Residue replacements in a nanobody designed against an ABM domain-containing protein

The target was an ABM domain-containing protein from Erythrobacteraceae.

Target sequence: MAIRVVYDMIAQDGQGQAFAAALADLASTIRALPGSDGVDILRKQDNADQFLFIENWPSDQAYADASQLVPKTAFAPLKPLLGGPPARSVYETL

Starting nanobody, numbered sequentially along the chain: QVQLQESGGGLVEAGGSLRLSCLGSGLTSSVLVYGWFRQAPGKEREFVASIDTADDDTNYADSVKGRFTISRDNAKNTVYLQMSSLKPEDTAVYYCAGQLSAHKVVWGQGTQVTVSS

Computed backbone of the complex, before any changes:
């Protein structure tokens, strides 16, 4: 069953542009992982500091296996820019 | 550019041991995570073990925990998979993978491991 791993994220106040750049870099890492069906980065139209980061995977197993290749350092640029903990949800496609 | 080459596969009896090697060449300092994956005939490729090059932290699939050990020898640019207590279910082609700082994953060609009962 194809899934979408959705992260709802908020940048520190006024850091949305730097945050978007960090998300683009992380997206490049995720897109390169085996089995990735891509990544979508969405910015809220009425809040420049709020984002959705959506990973597309063909299955739960593909996601679980590929995430084992994500280096610990992939998240380092994002951490100082976070305005709070990301909210993570997993959805099945119909 | 990084190239990975596996070796050490072969035929082994159940309960036996085997050590796989993954030799890296080229810009191996760019590898952030090494991983071992395997694919049995008619099955999807699955994760076996990984090692993060920043601190040599390791992770294992549940099916191999306690039996397999991943390690690195930095001087030889080689990653190992020590396999013990082998079972027929471990029969597969084993692949070495490297996640690069350039947002790329490279794969070796694979080495066959066959465990006879």
């Amino acid at each position: 069953m194809a899934i979408r791993v959705v992260y709802d994220m908020i940048a520190q106040d006024g850091q949305g542009q730097a945050f978007a750049a960090a998300l683009a870099d992380l997206a490049s890492t995720i897109r390169a992982l085996p089995g990735s069906d891509g990544v979508d980065i969405l910015r809220k139209q009425d809040n420049a500091d709020q984002f959705l980061f959506i990973e597309n995977w063909p299955s739960d197993q593909a996601y679980a296996d590929a995430s084992q290749l994500v280096p610990k350092t992939a998240f380092a640029p994002l951490k100082p820019l976070l305005g709070g903990p990301p909210a993570r949800s997993v959805y099945e496609t119909l | 550019q990084v190239q990975l080459q596996e070796s050490g596969g072969g035929l082994v009896e159940a309960g036996g041991s085997l050590r796989l090697s993954c030799l890296g060449s080229g810009l191996t300092s760019s590898v952030l995570v090494y991983g071992w994956f395997r694919q049995a005939p008619g099955k999807e490729r699955e994760f076996v073990a990984s090692i993060d090059t920043a601190d040599d932290d390791t992770n294992y699939a549940d099916s191999v925990k306690g039996r397999f050990t991943i390690s690195r020898d930095n001087a030889k640019n080689t990653v190992y998979l020590q396999m013990s207590s082998l079972k027929p279910e471990d029969t597969a082609v084993y692949y070495c993978a490297g996640q690069l700082s350039a947002h790329k994953v490279v794969w070796g060609q694979g080495t066959q491991v066959t465990v006879s009962s």

All structures and effects on binding came from computational prediction, and none was measured.

The Val105Gln replacement in the binder's CDR3 was predicted to reduce affinity sharply. Val105 had rested against target Leu33, whereas the variant could not be placed reliably on the target. A longer, polar side chain probably suited this hydrophobic spot poorly. The starting design remained the incumbent.

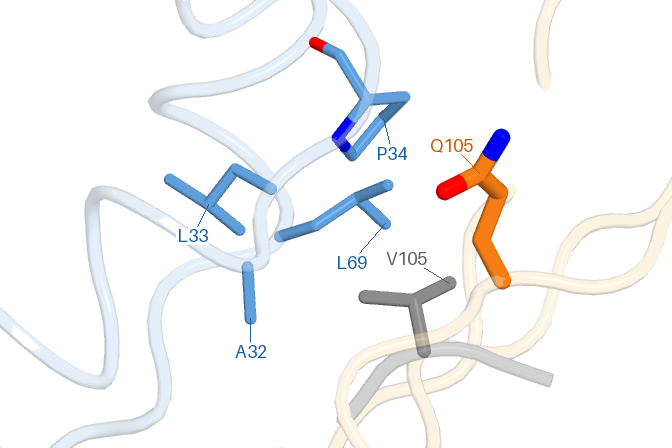
Val105Gln near target Ala32, Leu33, Pro34 and Leu69, with the old side chain gray, the new one orange and target residues blue. These views use one predicted model apiece and draw its polar contacts as dashes; some don't hold up in repeat predictions, and the text doesn't count them.

With Asp55Arg and Val105Arg together, the nanobody was predicted to bind far more loosely, and no dependable complex emerged. Asp55, in CDR2, had formed a salt bridge with target Lys72. The pair reversed that charge and put another charge where valine had met Leu33, so either change could have been responsible.

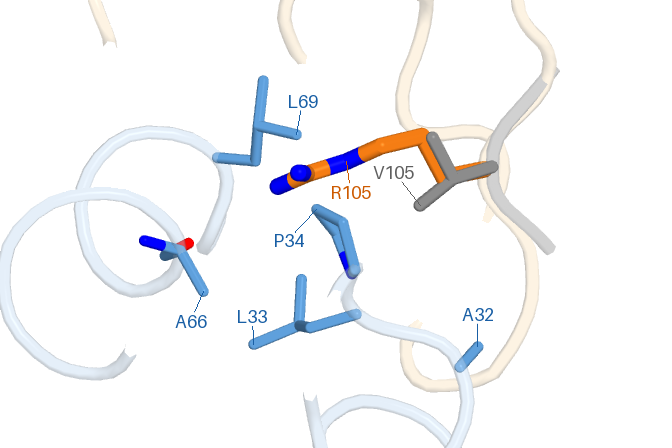
Val105Arg, laid onto the earlier design's pose, near target Ala32, Leu33, Pro34 and Leu69.

Carrying Thr28Val in CDR1, the modelled complex appeared about as stable as the incumbent. Neither threonine nor valine made a persistent contact with the target, which probably explained the indifference. The replacement was not kept at this step.

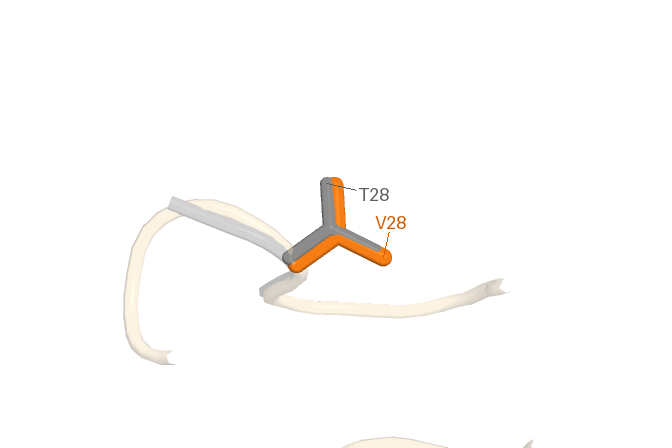
Thr28Val, with no target residue close enough to be drawn.

Under the combination of Asp55Gln and Asp57Glu, the predicted interaction was strongly disfavoured. Both binder aspartates had formed salt bridges with target Lys72, and the variant's binding position was uncertain. Losing one charge or extending the other farther from the backbone may have disturbed this acidic cluster.

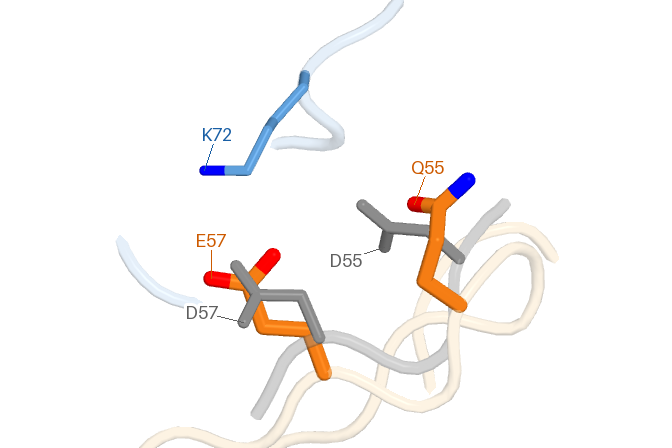
Asp55Gln and Asp57Glu beside target Lys72.

In the Val105Leu variant, the computed interaction was weakened, and the model again settled on no reliable arrangement. Leucine retained the hydrophobic character that valine had offered target Leu33, so size or branching appeared to matter as well as polarity. The incumbent was unchanged.

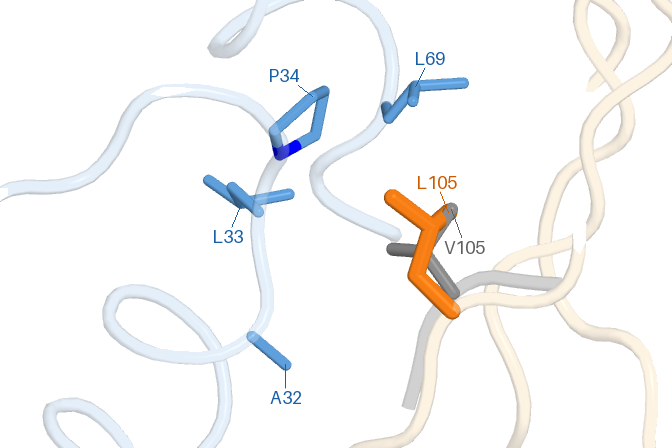
Val105Leu near target Ala32, Leu33, Pro34 and Leu69.

For Ser50Arg in CDR2, predicted binding was higher. Serine had only grazed target Gln68, whereas arginine lay against it, and binder Asn59 gained a hydrogen bond to the same glutamine. The longer side chain probably filled space that serine had left open. This variant became the incumbent.

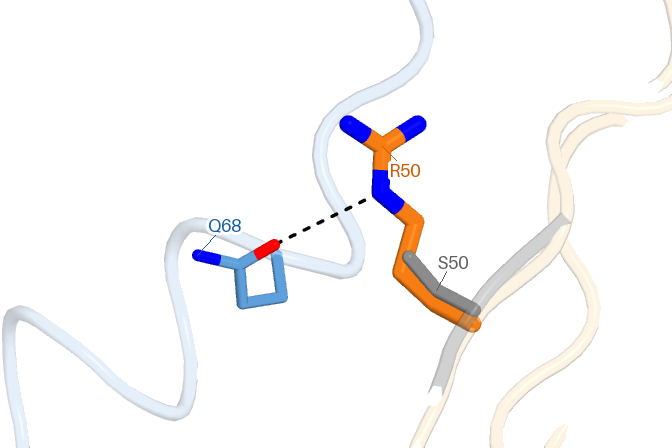
Ser50Arg beside target Gln68.

The Asp55Asn replacement reduced predicted affinity and was discarded. Aspartate had lain against target Lys72 and formed a salt bridge with it, while asparagine kept only a marginal contact. Because the two side chains are nearly the same size, the result pointed to the negative charge as the useful feature.

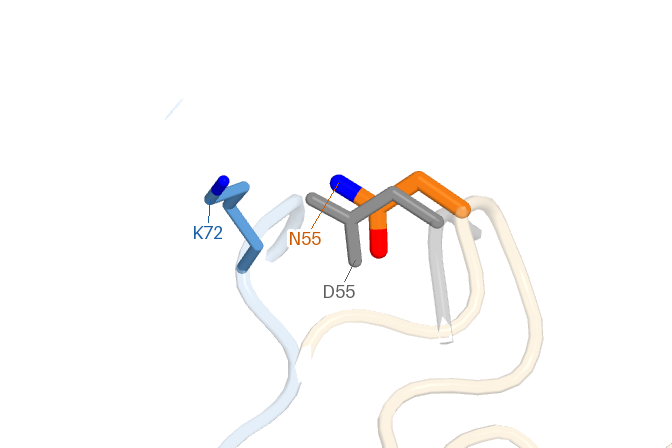
Asp55Asn beside target Lys72.

With Val33Trp in CDR1, the nanobody was expected to bind much more loosely. Binder Val33 had sat against target Leu69 and Pro71, and the variant yielded no trustworthy complex. The indole ring was probably too large for this closely fitted hydrophobic site.

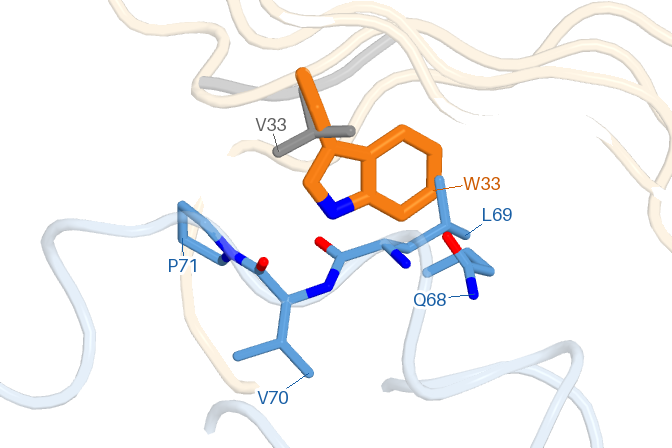
Val33Trp, laid onto the earlier design's pose, near target Gln68, Leu69, Val70 and Pro71.

Carrying Gly35Ser, the predicted complex appeared far less stable than the incumbent. Glycine and serine at this CDR1 position both just brushed target Leu69, so the contacts did not explain the loss. There may have been little room for a side chain, particularly a polar one.

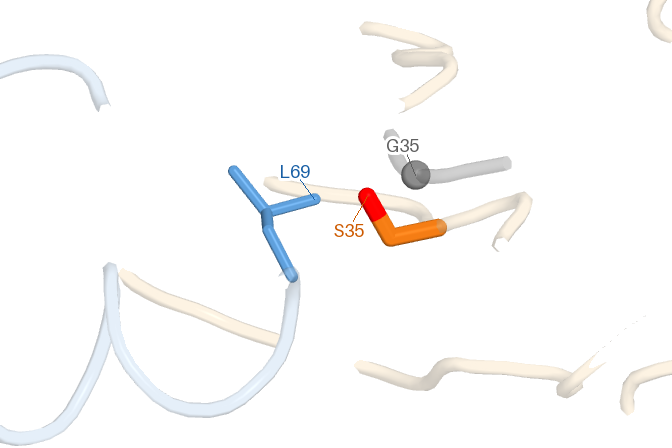
Gly35Ser beside target Leu69.

Under the paired replacements Leu32Gly and Val33Pro, the modelled interaction was heavily disfavoured. Pro33 retained valine's contacts with target Leu69 and Pro71, but Gly32 gave up most of leucine's contact with Pro71. In CDR2, Asp52 lost its hydrogen bond to the target Lys72 backbone, and Asp55 no longer nestled against that lysine. Lost hydrophobic surface or an altered CDR1 backbone could have shifted the fit.

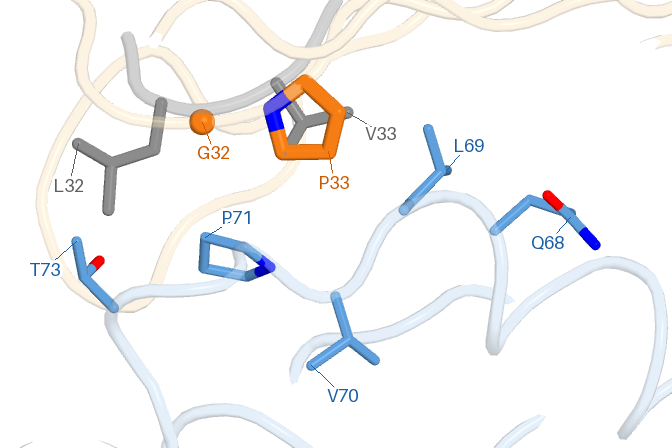
Leu32Gly and Val33Pro near target Gln68, Leu69, Val70, Pro71 and Thr73.

In the variant combining Asp52Val and Asp57Glu, the predicted interaction was greatly weakened, with no well-defined binding position. Asp52 had hydrogen-bonded to the backbone of target Lys72, which a valine side chain cannot do, and Asp57 had paired with the lysine's charge. Asp57Glu had now appeared in two unfavourable pairs, but its own effect remained unresolved.

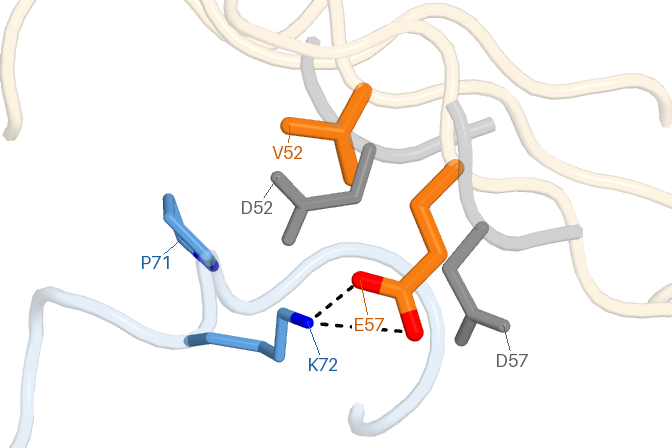
Asp52Val and Asp57Glu near target Pro71 and Lys72.

For Thr28Val combined with Gln99Tyr, computed binding was higher, and both replacements joined Arg50 in the incumbent. In CDR3, Gln99 had contacted target Pro71. Tyrosine kept that contact, reached Thr29, Ala32 and Leu33, and hydrogen-bonded to the Thr29 backbone, although binder Val105 lost its contact with Leu33. Val28 stayed clear of the target and had been neutral alone, so the gain probably came from tyrosine, whose ring and hydroxyl suited a largely nonpolar patch with an accessible backbone.

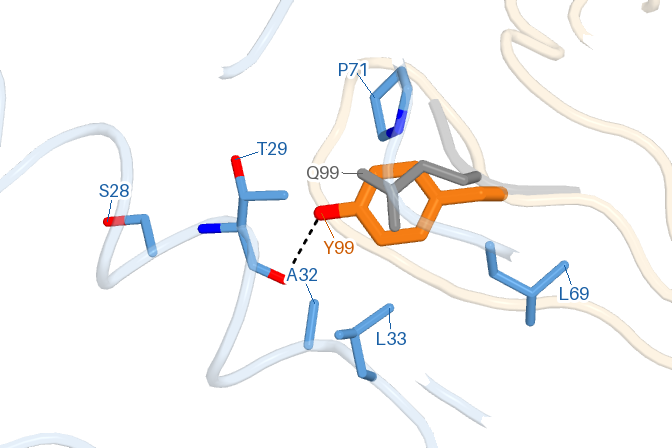
Gln99Tyr among target Ser28, Thr29, Ala32, Leu33, Leu69 and Pro71.

The Val33Trp replacement, repeated on this incumbent, was predicted to reduce affinity severely. Valine's contacts with target Leu69 and Pro71 again gave way to an uncertain placement, suggesting that the intervening changes had made no room for tryptophan.

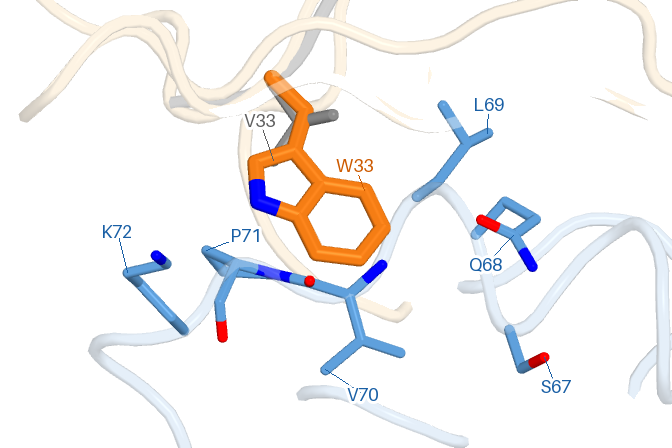
Val33Trp, laid onto the earlier design's pose, near target residues Ser67 through Lys72.

With Tyr99Ser, the nanobody was predicted to bind about as tightly as the incumbent. Serine gave up tyrosine's contacts around target Thr29 and Pro71, but touched Leu69 and hydrogen-bonded to its backbone. Binder Ala97 also reached Leu69, Val105 moved from Leu69 back to Leu33, and His103 lost contact with Thr29. This rearrangement may have compensated for the missing ring. Tyr99 was retained.

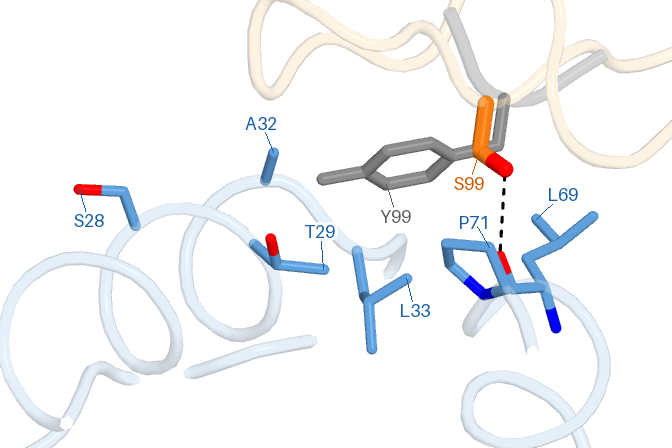
Tyr99Ser among target Ser28, Thr29, Ala32, Leu33, Leu69 and Pro71.

Carrying Asp52Met and Asn59Lys, the modelled complex appeared much less stable than the incumbent. Met52 made no lasting contact in place of aspartate's hold on target Lys72, and Lys59 touched Gln68 without asparagine's hydrogen bond. Binder Asp55 also lost its salt bridge and Leu32 its contact with Pro71, while framework Phe37 gained contact with target Pro34. The polar network of CDR2 seemed to have loosened, though neither replacement could be singled out.

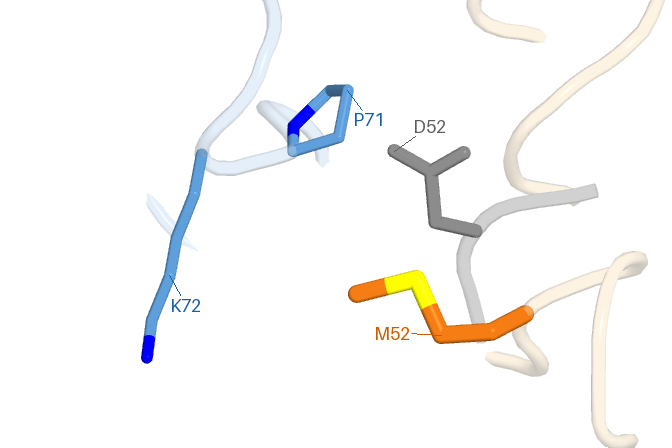
Asp52Met near target Pro71 and Lys72.

Under the His103Lys replacement in CDR3, the predicted interaction was favoured. In the incumbent, histidine had simply rested against target Ser28 and Thr29. Lysine stayed against Ser28 and hydrogen-bonded to it, and also formed a salt bridge with target Asp25 and a hydrogen bond to its backbone. A flexible, positively charged side chain apparently matched this polar stretch of helix better, and the variant became the incumbent.

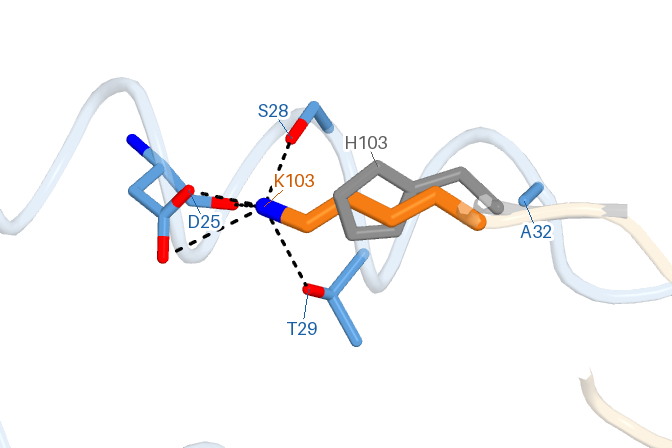
His103Lys near target Asp25, Ser28, Thr29 and Ala32.

In the Tyr99Ser variant of this incumbent, the computed interaction was weakened. Serine again exchanged tyrosine's broad contacts for a contact and backbone hydrogen bond with target Leu69, which binder Ala97 also reached. This time Lys103 lost its hydrogen bond to target Ser28 while gaining contact with Thr29. Tyrosine may have helped position the lysine, which would explain why its removal had been tolerated alongside His103. Tyr99 was kept.

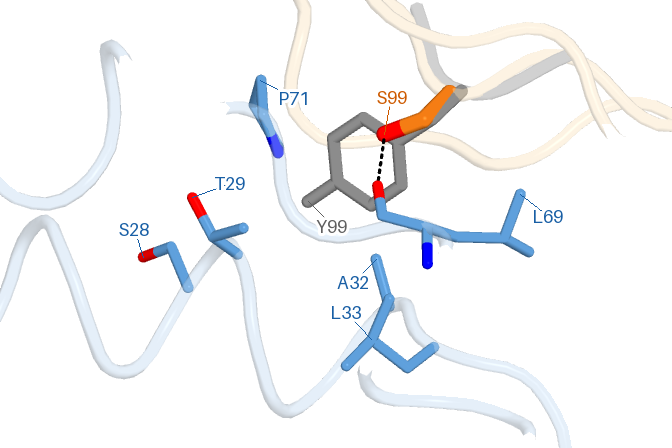
Tyr99Ser in the Lys103 design, among target Ser28, Thr29, Ala32, Leu33, Leu69 and Pro71.

The best design overall carried Thr28Val, Ser50Arg, Gln99Tyr and His103Lys. It was predicted to bind far better than the starting nanobody, with a confidently modelled interface.

Final sequence: QVQLQESGGGLVEAGGSLRLSCLGSGLVSSVLVYGWFRQAPGKEREFVARIDTADDDTNYADSVKGRFTISRDNAKNTVYLQMSSLKPEDTAVYYCAGYLSAKKVVWGQGTQVTVSS

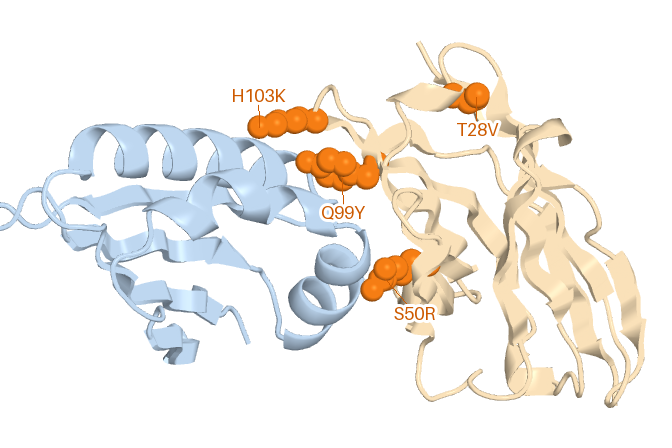
The whole final complex, with the target pale blue, the binder pale orange and side chains that differ from the start shown as orange spheres.

The predictions favoured a binder that covered the target's hydrophobic surface closely and matched the charges on either side. Around target Leu33, Leu69 and Pro71, this meant compact valines at binder positions 33 and 105, glycine at 35 and, less certainly, leucine at 32. Tyrosine at 99 spanned this surface and reached the Thr29 backbone, with an advantage over serine only once Lys103 was present. Binder framework residues Phe37, Phe47 and Trp107 added contacts with target Asp65, Gln68, Leu69 and Pro34, but were never varied.

Target Lys72 was best met by aspartates at binder positions 52, 55 and 57, although only position 55 was tested alone. Target Gln68 suited the long side chain of Arg50 together with a hydrogen bond from Asn59, and target Asp25 and Ser28 suited a positively charged lysine at 103. Binder position 28 mattered little. The predictions argued against tryptophan at 33, serine at 35, longer or polar side chains at 105, and loss of negative charge beside Lys72.